# Designing a Binder for UPF0102 Protein DLH72_00520

The target is UPF0102 protein DLH72_00520, from an unclassified Gracilibacteria bacterium.

Target sequence: MQKTTKQKGDKGELIAIKYLKSKGYDILDTNFKFGRFGEVDIIAEKEEFIYFFEVKYRENKKFGEPEESITKNKLQKFRQTIEFYVLKNNLDFEKIKFEVITILKEEKSYKLKHYKNLEI

Starting binder sequence: QYVYEDDYTFTFYESVDEDGWVFVSVEFQPKRGGPLTIEIVEIFNPDDPVDADEVFEELIAEAAQ

This is the structural model for those sequences.
């Protein structure tokens, strides 16, 4: 029996958080929602920057879509949510970063890819 | 940790968190600078034995793709 979408999302975020903490990030928020418009999976701080992460988790490459790039529509919704967070918290737009984490479950491990310094 | 002289700098490292999870990683950075960096990490549960050298070889091979 396959896990629900919510259970898969929770597992991916857990692994991503462990990874980010191991790299010196301080987690500020998880699953931050901007009304009904969008969601940011993880918001973290490292040094003087605030990082906004999207986490993609897969257990099986045979099911679902192939490993995907981020679509323009996804980026636009993500950008709107980030802008709301920055304004709400009076942050500096020049000290934010958008990044993506993909995680593939393997038999004895998790394969994680961290795409850094993406343009928004 | 070491540096290759082609178009990219590769950094290899291994770490273990407080719960015993093992992280084996390769980070790629363009030699001419530039912001885009990709890090590939394999993460192991504390209960599984890990051969870091074997994992580094796998990560390098995947990065070449």
């Amino acid at each position: 029996m396959q896990k629900t979408t919510k259970q898969k999302g929770d597992k991916g975020e857990l692994i991503a958080i462990k990874y980010l903490k191991s790299k010196g990030y301080d987690i500020l928020d998880t699953n931050f929602k901007f009304g009904r418009f969008g969601e940011v999976d993880i918001i973290a701080e490292k040094e003087e920057f605030i990082y906004f992460f999207e986490v993609k988790y897969r257990e099986n490459k045979k099911f679902g879509e192939p490993e995907e790039s981020i679509t323009k529509n996804k980026l636009q919704k993500f950008r709107q949510t980030i802008e709301f967070y920055v304004l709400k918290n009076n942050l500096d737009f020049e000290k934010i970063k958008f990044e993506v984490i993909t995680i593939l479950k393997e038999e004895k491990s998790y394969k994680l890819k961290h795409y850094k310094n993406l343009e928004i | 940790q070491y540096v290759y002289e082609d178009d990219y700098t590769f950094t290899f490292y291994e770490s273990v968190d407080e719960d015993g999870w093992v992280f084996v990683s390769v980070e790629f950075q363009p030699k001419r600078g530039g912001p885009l960096t990709i890090e590939i990490v394999e993460i192991f549960n504390p209960d599984d034995p890990v051969d870091a050298d074997e994992v580094f070889e796998e990560l390098i091979a995947e990065a070449a793709q």

Everything here is computed, not measured: the structures are models, and each verdict comes from scoring a predicted interface rather than from an assay.

## Tyr13Thr and Ile40Asp

The first mutant carries two replacements on neighboring parts of the binder's sheet, Tyr13Thr in strand 2 and Ile40Asp in strand 4. Its predicted binding is unchanged, so the working design stays as it was. Tyr13 only grazes the target's Lys23, while Thr13 forms a hydrogen bond to it. Ile40 lies against the target's Lys113, and Asp40 makes a salt bridge with that lysine instead. However, the binder's Glu62 loses its own salt bridge with Lys113. The likely reading is a trade: one acid takes over a lysine that another was already holding.

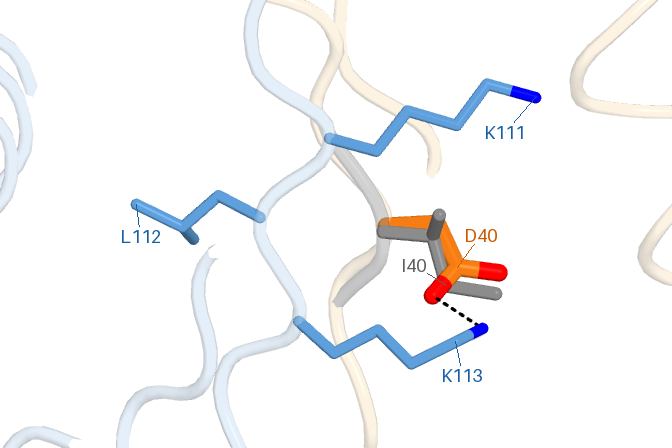
Ile40Asp in close-up, with the old side chain in gray, the new one in orange, and the target's Lys111, Leu112 and Lys113 in blue. The close-ups each come from a single predicted structure, whose polar contacts are dashed; a bond that most other predictions lack is treated as absent in the text.

## Ile38Tyr and Val41Trp

Here two strand 4 residues become large aromatics, Ile38Tyr and Val41Trp. The mutant is expected to be a weaker binder, and neither replacement is kept. Tyr38 still covers the target's Tyr115 and adds Lys113. Trp41 keeps Val41's backbone hydrogen bond with Leu112 and its contact with Tyr19, and also reaches Lys23. The losses are elsewhere: Glu27 gives up its salt bridge with the target's Lys116, and Thr37 no longer rests on that lysine. The added bulk may disturb the neighboring contacts, though the pair doesn't show which residue is responsible.

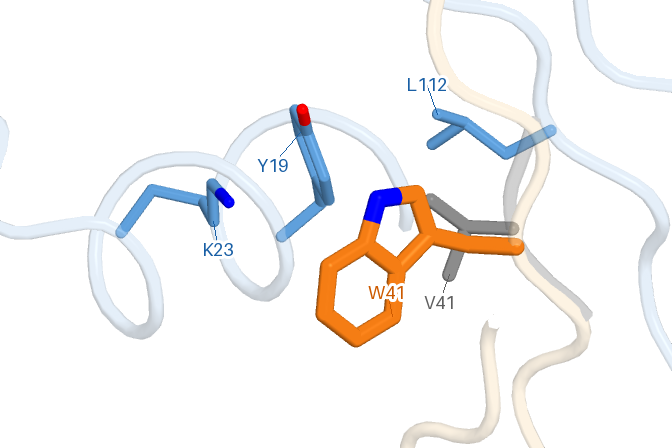
Val41Trp beside the target's Tyr19, Lys23 and Leu112.

## Tyr13Lys and Glu39Lys

This mutant puts a lysine at two positions, Tyr13Lys in strand 2 and Glu39Lys in strand 4. It falls far behind in the prediction, and the working design is unchanged. In that design Glu39 is a busy residue: it makes salt bridges with the target's Lys23 and Lys116, a hydrogen bond to Tyr19, and a backbone hydrogen bond with His114. The mutant's model settles on no trustworthy placement, so its new contacts can't be read. Charge offers a probable reason, since both new lysines would face a target surface that is already positive.

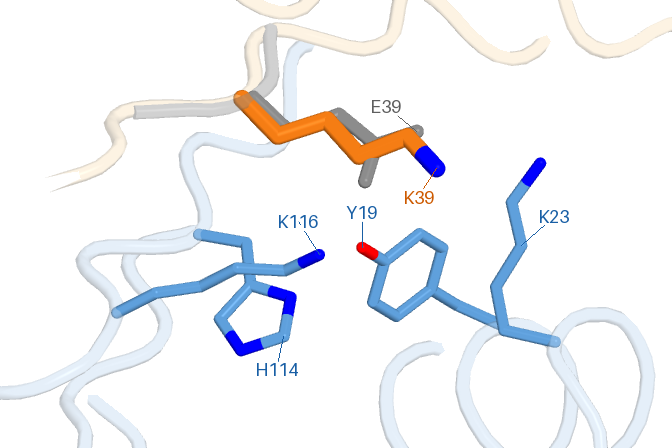
Glu39Lys near the target's Tyr19, Lys23, His114 and Lys116.

## Ile43Trp and Asn45Asp

Ile43Trp enlarges a side chain in strand 4, and Asn45Asp adds a negative charge in the loop just after it. Together they are expected to hurt binding badly, and both are dropped. Ile43 sits against the target's Leu112 and shares a backbone hydrogen bond with Tyr110, whereas Asn45 has no lasting contact with the target. The model can't place this mutant reliably either. Tryptophan is much larger than isoleucine and may not fit where Ile43 sits, but the aspartate can't be ruled out as a contributor.

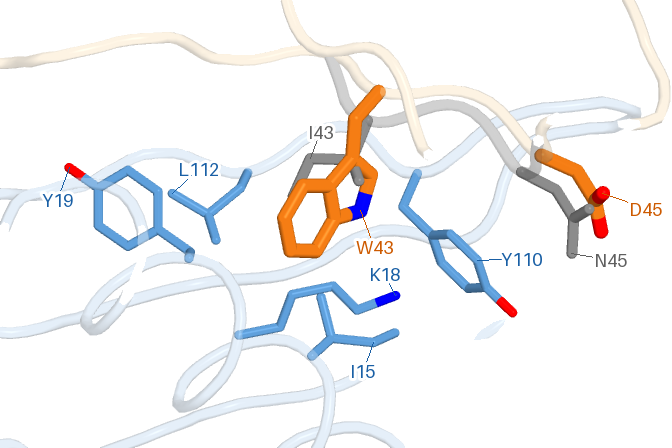
Ile43Trp and Asn45Asp, drawn with the target's Ile15, Lys18, Tyr19, Tyr110 and Leu112.

## Glu39Thr and Leu59Tyr

Glu39Thr trades an acid for a small polar residue in strand 4, and Leu59Tyr places an aromatic in helix 1. The mutant comes out behind in the prediction, so neither change is carried forward. Thr39 keeps the backbone hydrogen bond with the target's His114 and gains a hydrogen bond to Lys116, but Glu39's two salt bridges and its contacts with Tyr19 are gone. Tyr59 merely brushes Lys111, which Leu59 had covered. Losing a negative charge among lysines is a plausible cause, with the weaker contact at position 59 perhaps adding to it.

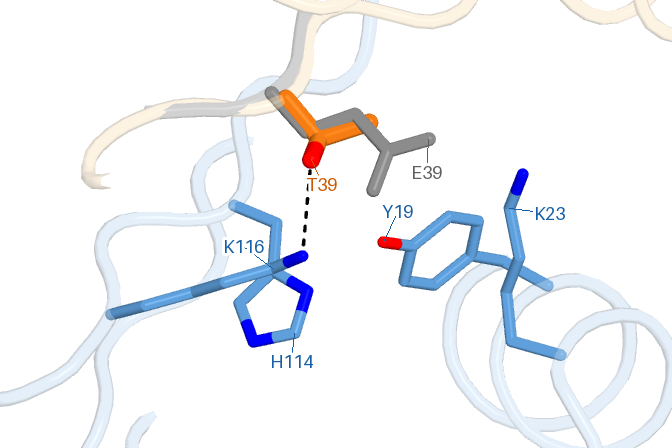
Glu39Thr among the target's Tyr19, Lys23, His114 and Lys116.

## Trp21Gln and Val41Phe

The next pair is Trp21Gln in strand 3 and Val41Phe in strand 4. Predicted binding is sharply reduced, and the working design keeps both original residues. Trp21 covers the target's Lys18 and Tyr110, while Val41 touches Tyr19 and Leu112 and hydrogen-bonds to Leu112 through its backbone. No dependable pose emerges for the mutant. Glutamine lacks tryptophan's broad aromatic surface, which may matter here, but the effect of Phe41 can't be separated from it.

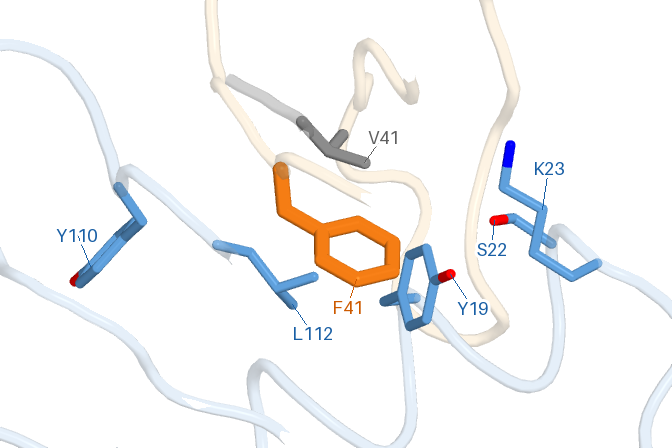
Val41Phe, with the mutant laid onto the earlier design's pose, near the target's Tyr19, Ser22, Lys23, Tyr110 and Leu112.

## Pro35Thr and Val41Leu

Pro35Thr alters the loop leading into strand 4, and Val41Leu lengthens a side chain within that strand by one carbon. This mutant is predicted to bind far more weakly, so it is set aside. Pro35 has only slight contact with the target's Lys116 and Asn117, which makes Val41, with its hold on Tyr19 and Leu112, the more heavily engaged of the two. The model is again too uncertain to show what replaces those contacts. Leucine is as greasy as valine, so lost greasiness is an unlikely explanation; a difference in size or shape is possible.

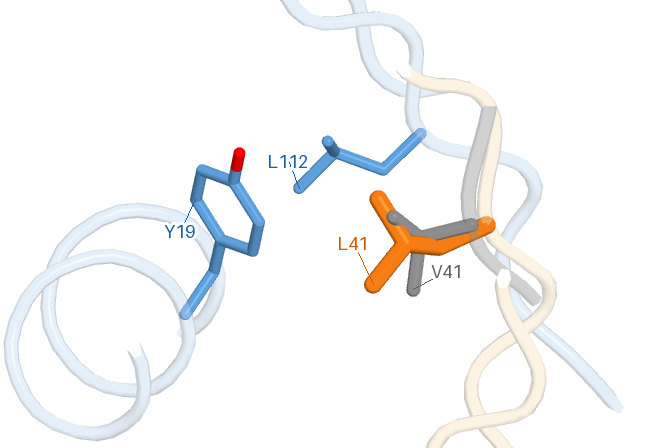
Val41Leu beside the target's Tyr19 and Leu112.

## Glu42Gln and Glu62Asp

Glu42Gln removes a charge from strand 4, and Glu62Asp shortens an acid in helix 1. Predicted binding is essentially unchanged, and the working design retains both glutamates. Glu42 has a mixed position: it hydrogen-bonds to the target's Ser109 and lies over Lys111, but sits near Glu106, which is also negative. Gln42 keeps the first two contacts and hydrogen-bonds to Glu106 as well. Asp62 holds its salt bridge with Lys111 but loses the one with Lys113. Relief from the repulsion at Glu106 may offset that loss.

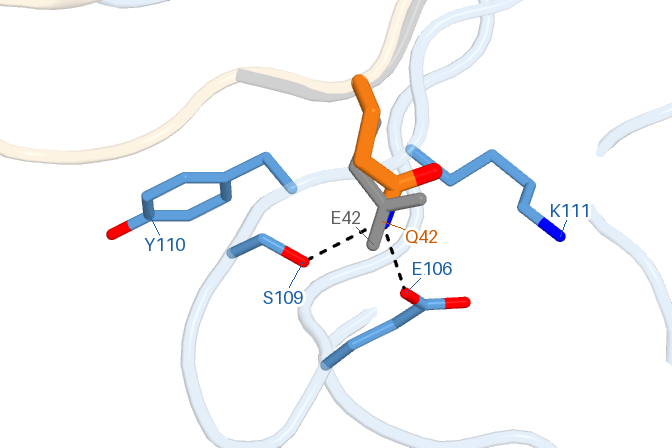
Glu42Gln near the target's Glu106, Ser109, Tyr110 and Lys111.

## Trp21Glu and Glu39Tyr

In this mutant an aromatic becomes an acid, Trp21Glu in strand 3, and an acid becomes an aromatic, Glu39Tyr in strand 4. The pair is expected to be a much weaker binder, and the working design stands. Trp21's cover over the target's Lys18 and Tyr110 is at stake, as are Glu39's salt bridges with Lys23 and Lys116. The model gives no clear view of the new interface. Glu21 could in principle attract a lysine, but Tyr39 has no charge to replace the one lost, which may be part of the problem.

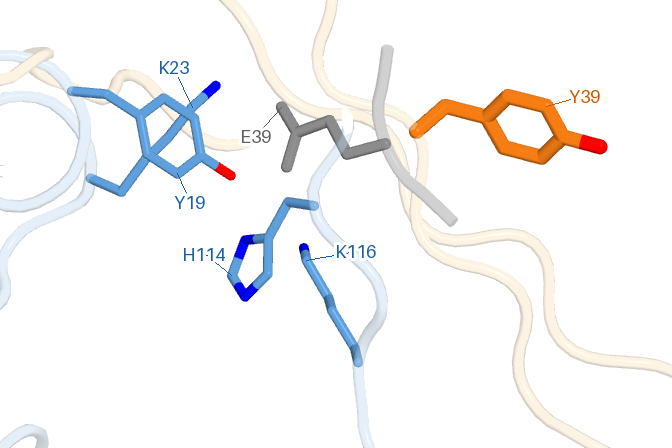
Glu39Tyr, with the mutant laid onto the earlier design's pose, among the target's Tyr19, Lys23, His114 and Lys116.

## Glu42Leu and Phe44Ile

Both replacements fall near the end of strand 4, where Glu42Leu and Phe44Ile introduce aliphatic side chains. The mutant is predicted to bind more weakly, and neither is kept. Leu42 still covers the target's Lys111 but loses the hydrogen bond to Ser109. Ile44 makes only faint contact with Lys108 and Ser109, where Phe44 had rested firmly on the serine. Val50 picks up contact with Lys108, while Glu58 moves close to the like-charged Glu106. Leucine can't hydrogen-bond through its side chain, a likely handicap beside Ser109.

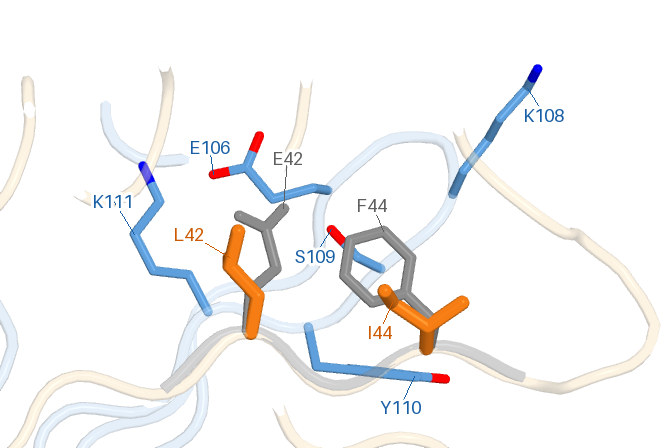
Glu42Leu and Phe44Ile near the target's Glu106, Lys108, Ser109, Tyr110 and Lys111.

## Pro35Tyr and Ile43Asn

Pro35Tyr puts an aromatic in the loop before strand 4, and Ile43Asn puts a polar amide in the strand itself. This mutant lands far behind in the prediction, leaving the working design untouched. Pro35 has little contact to lose, but Ile43 lies on the target's Leu112 and pairs with Tyr110 through its backbone. The interface can't be modelled with confidence once both are changed. Asparagine is a poor match for a greasy neighbor such as Leu112, which may account for some of the drop.

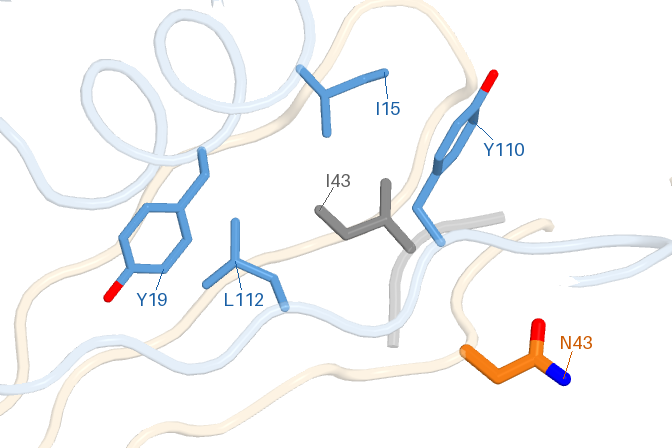
Ile43Asn, with the mutant laid onto the earlier design's pose, near the target's Ile15, Tyr19, Tyr110 and Leu112.

## Tyr13Thr and Thr37Ile

Tyr13Thr returns in strand 2, this time beside Thr37Ile at the start of strand 4. The mutant is expected to be a far stronger binder, and both replacements join the working design. Thr13 again hydrogen-bonds to the target's Lys23. Ile37 keeps what Thr37 had, a backbone hydrogen bond with Lys116 and contact with its side chain, and Glu42 gains a salt bridge with Lys111. Isoleucine offers more greasy surface to the carbon chain of Lys116, a possible source of the gain. Tyr13Thr brought no improvement alongside Ile40Asp, but no mutant tests either replacement alone.

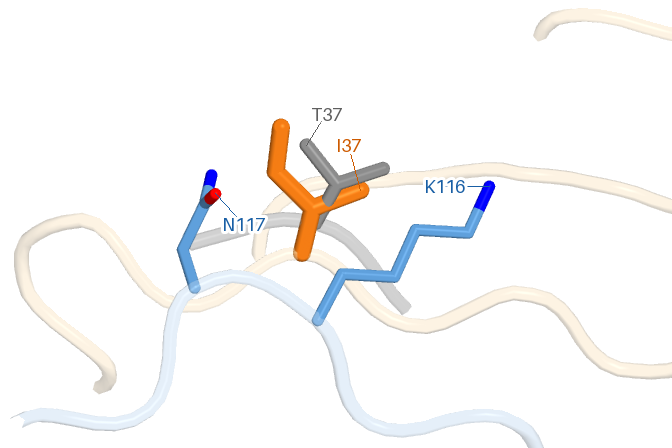
Thr37Ile beside the target's Lys116 and Asn117.

## Ile38Thr and Glu57Ala

Starting now from the design with Thr13 and Ile37, Ile38Thr changes strand 4 and Glu57Ala changes helix 1. Predicted binding is greatly reduced, so neither is adopted. The binder shifts on the target. Ile38 had covered Tyr115, whereas Thr38 only skims His114. Phe23 loses Ser22, Pro35 loses its backbone hydrogen bond to Asn117, and Ile37 loses the one with Lys116. Position 57 has no steady contact before or after, so suspicion falls on Thr38, which is smaller and more polar than isoleucine.

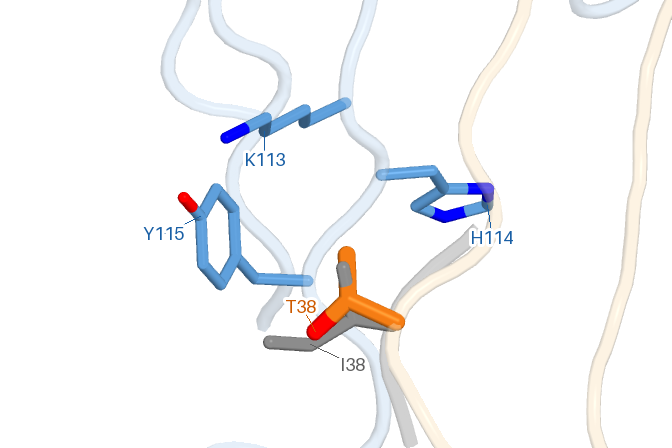
Ile38Thr near the target's Lys113, His114 and Tyr115.

## Ser25Met and Leu36Ile

Ser25Met swaps a small polar residue for a long greasy one in strand 3, and Leu36Ile reshapes a side chain in the loop before strand 4. The mutant is predicted to bind much more weakly and is not kept. Position 25 has only marginal contact with the target's Lys23 either way. Leu36 had rested on Tyr115; Ile36 leaves it for light contact with Lys116 and Asn117. Phe23 also loses Ser22, and Glu42 loses its salt bridge with Lys111. The lost cover on aromatic Tyr115 is a reasonable suspect, though not an isolated one.

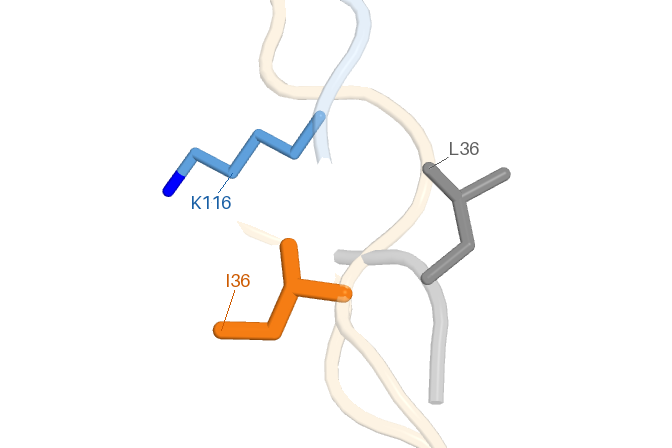
Leu36Ile near the target's Lys116, with the old binder laid onto the new pose.

## Asp19Glu and Asp48Ser

Asp19Glu lengthens an acid in the loop between strands 2 and 3, and Asp48Ser removes a charge from the loop after strand 4. This mutant comes out ahead in the prediction, and both replacements are carried forward. Glu19 keeps the salt bridge with the target's Lys18, and Ser48, like Asp48, scarcely meets Lys108. Meanwhile Asp17 loses its salt bridge with Lys18, and Glu42 no longer lies against Lys111. The listed contacts therefore don't explain the gain, and the two replacements can't be told apart.

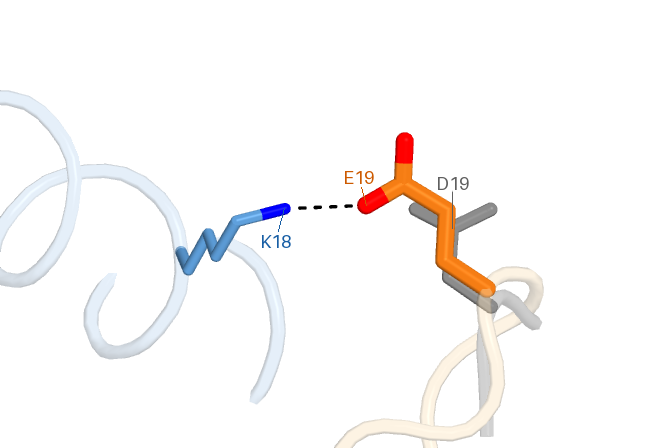
Asp19Glu beside the target's Lys18.

## Ser25Met and Pro49Glu

Ser25Met comes back in strand 3, now paired with Pro49Glu in the loop after strand 4, on a working design that holds Thr13, Glu19, Ile37 and Ser48. The pair is expected to hurt binding severely, and that design remains in place. Ser25 now hydrogen-bonds to the target's Lys23; Met25 lies against the lysine without that bond. Position 49 makes no steady contact in either version. Leu36 loses Tyr115, and Glu42 loses its salt bridge with Lys111. Methionine's side chain can't replace serine's hydrogen bond, which may be part of the cost.

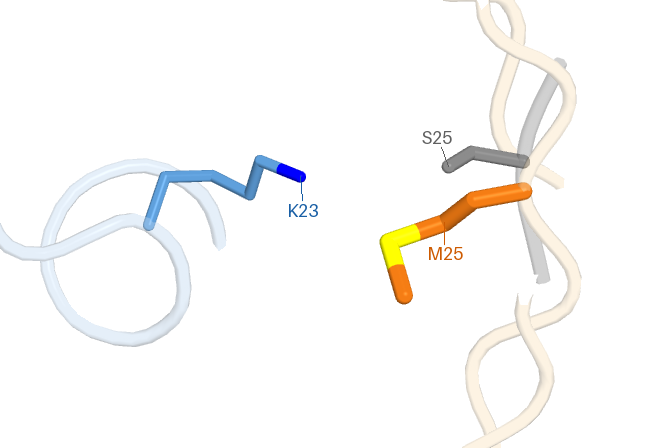
Ser25Met beside the target's Lys23.

## Ile38Tyr and Glu42Gly

Ile38Tyr is tried again in strand 4, together with Glu42Gly, which strips a side chain from the same strand. The mutant is a weaker binder in the prediction, and the working design keeps Ile38 and Glu42. Tyr38 still covers the target's Tyr115, but Leu36 no longer does. Gly42 has no side chain to hydrogen-bond to Ser109 or pair with Lys111, and it only grazes Tyr110. Two new hydrogen bonds, from Thr13 to Lys23 and from Ser48 to the backbone of Lys108, don't make up the difference. The loss of Glu42's contacts is a likely contributor.

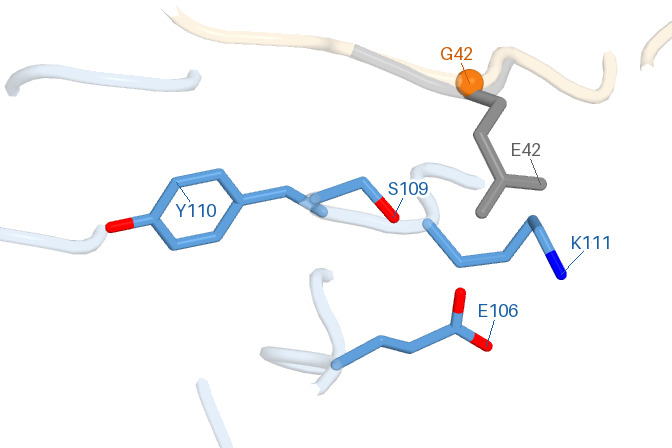
Glu42Gly near the target's Glu106, Ser109, Tyr110 and Lys111.

## Ile38Thr and Ile40Glu

Two strand 4 isoleucines turn polar here, Ile38Thr and Ile40Glu. Predicted binding falls steeply, and neither is accepted. Ile38 covers the target's Tyr115 and Ile40 covers Lys113, but the mutant's own contacts are too uncertain to describe. An acid near Lys113 is reasonable on charge alone, so the loss of greasy cover over Tyr115 may weigh more heavily.

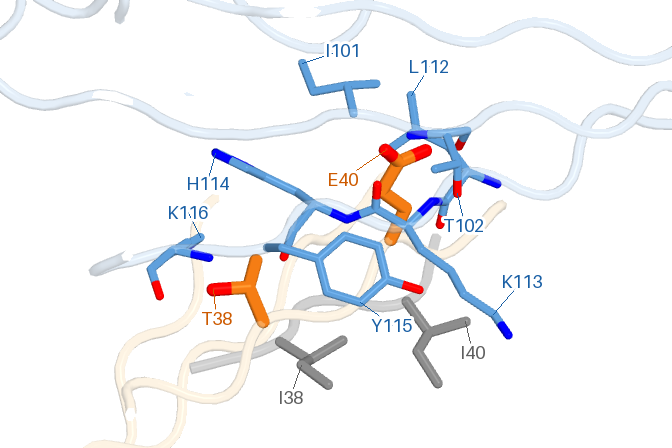
Ile38Thr and Ile40Glu, with the mutant laid onto the earlier design's pose, near target residues including Leu112, Lys113, His114 and Tyr115.

## Leu36Ile and Ile40Glu

The last mutant joins Leu36Ile, in the loop before strand 4, with Ile40Glu inside the strand. It too is expected to be a much weaker binder, so the working design stands. Ile36 moves from the target's Tyr115 to Leu118. Glu40 stays against Lys113, with no salt bridge to show for its charge. Nearby, Glu42 swaps its salt bridge with Lys111 for looser contact, and Leu59 loses that lysine altogether. The weakened hold around Tyr115 and Lys111 fits the result, but which replacement drives it is unclear.

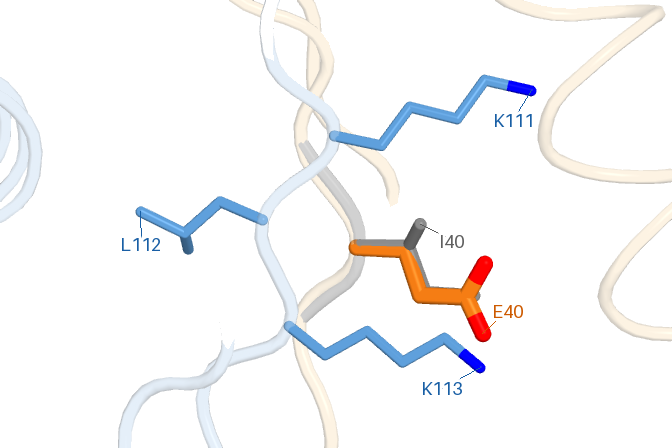
Ile40Glu beside the target's Lys111, Leu112 and Lys113.

The best design overall is therefore the one carrying Tyr13Thr, Asp19Glu, Thr37Ile and Asp48Ser, predicted to bind far more tightly than the starting design.

Final binder sequence: QYVYEDDYTFTFTESVDEEGWVFVSVEFQPKRGGPLIIEIVEIFNPDSPVDADEVFEELIAEAAQ

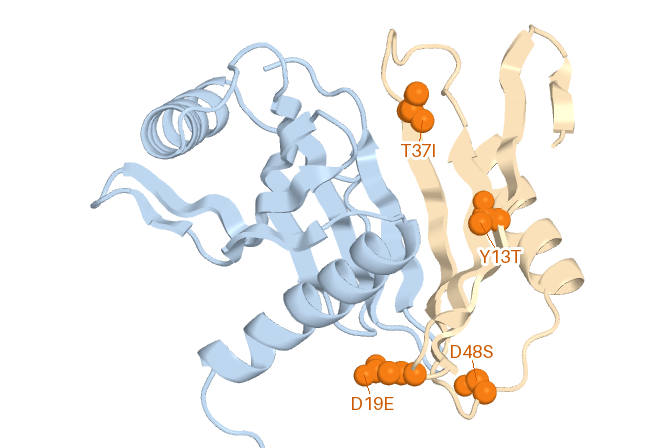
The whole final complex, with the target in pale blue, the binder in pale orange, and the side chains that differ from the start as orange spheres.

## What this target wants from a binder

The predictions favor a binder whose strand 4 runs along the target's 110–116 strand, with acids set among the target's lysines and greasy side chains between them. Nearly every replacement was tested in a pair, so these are leanings rather than rules.

Position 39 favors glutamate, which reaches Lys23, Lys116 and Tyr19; lysine, threonine and tyrosine all came with losses. Position 42 suits a side chain that can hydrogen-bond to Ser109. Glutamine held level there, while leucine and glycine appeared in weaker mutants. Acids at 19, 27 and 62 also answer lysines, and aspartate at 62 was tolerated in its one test.

Valine at 41 and isoleucine at 43 are best left alone: larger side chains at 41, and either tryptophan or asparagine at 43, went with weaker predictions. Isoleucine at 38 and leucine at 36 cover Tyr115, and none of their replacements helped. Isoleucine at 37 belongs to the most improved pair. Position 40 is less clear, since aspartate was neutral in one pair and glutamate sat in two poor ones. Trp21 looks worth keeping for its cover over Lys18 and Tyr110, and serine at 25 looks safer than methionine.

The things to avoid are positive charge facing the lysines, extra bulk in the middle of strand 4, and polar swaps where the binder covers Tyr115 or Leu112. The gain from the Asp19Glu and Asp48Ser pair is a reminder that contacts alone don't account for every prediction.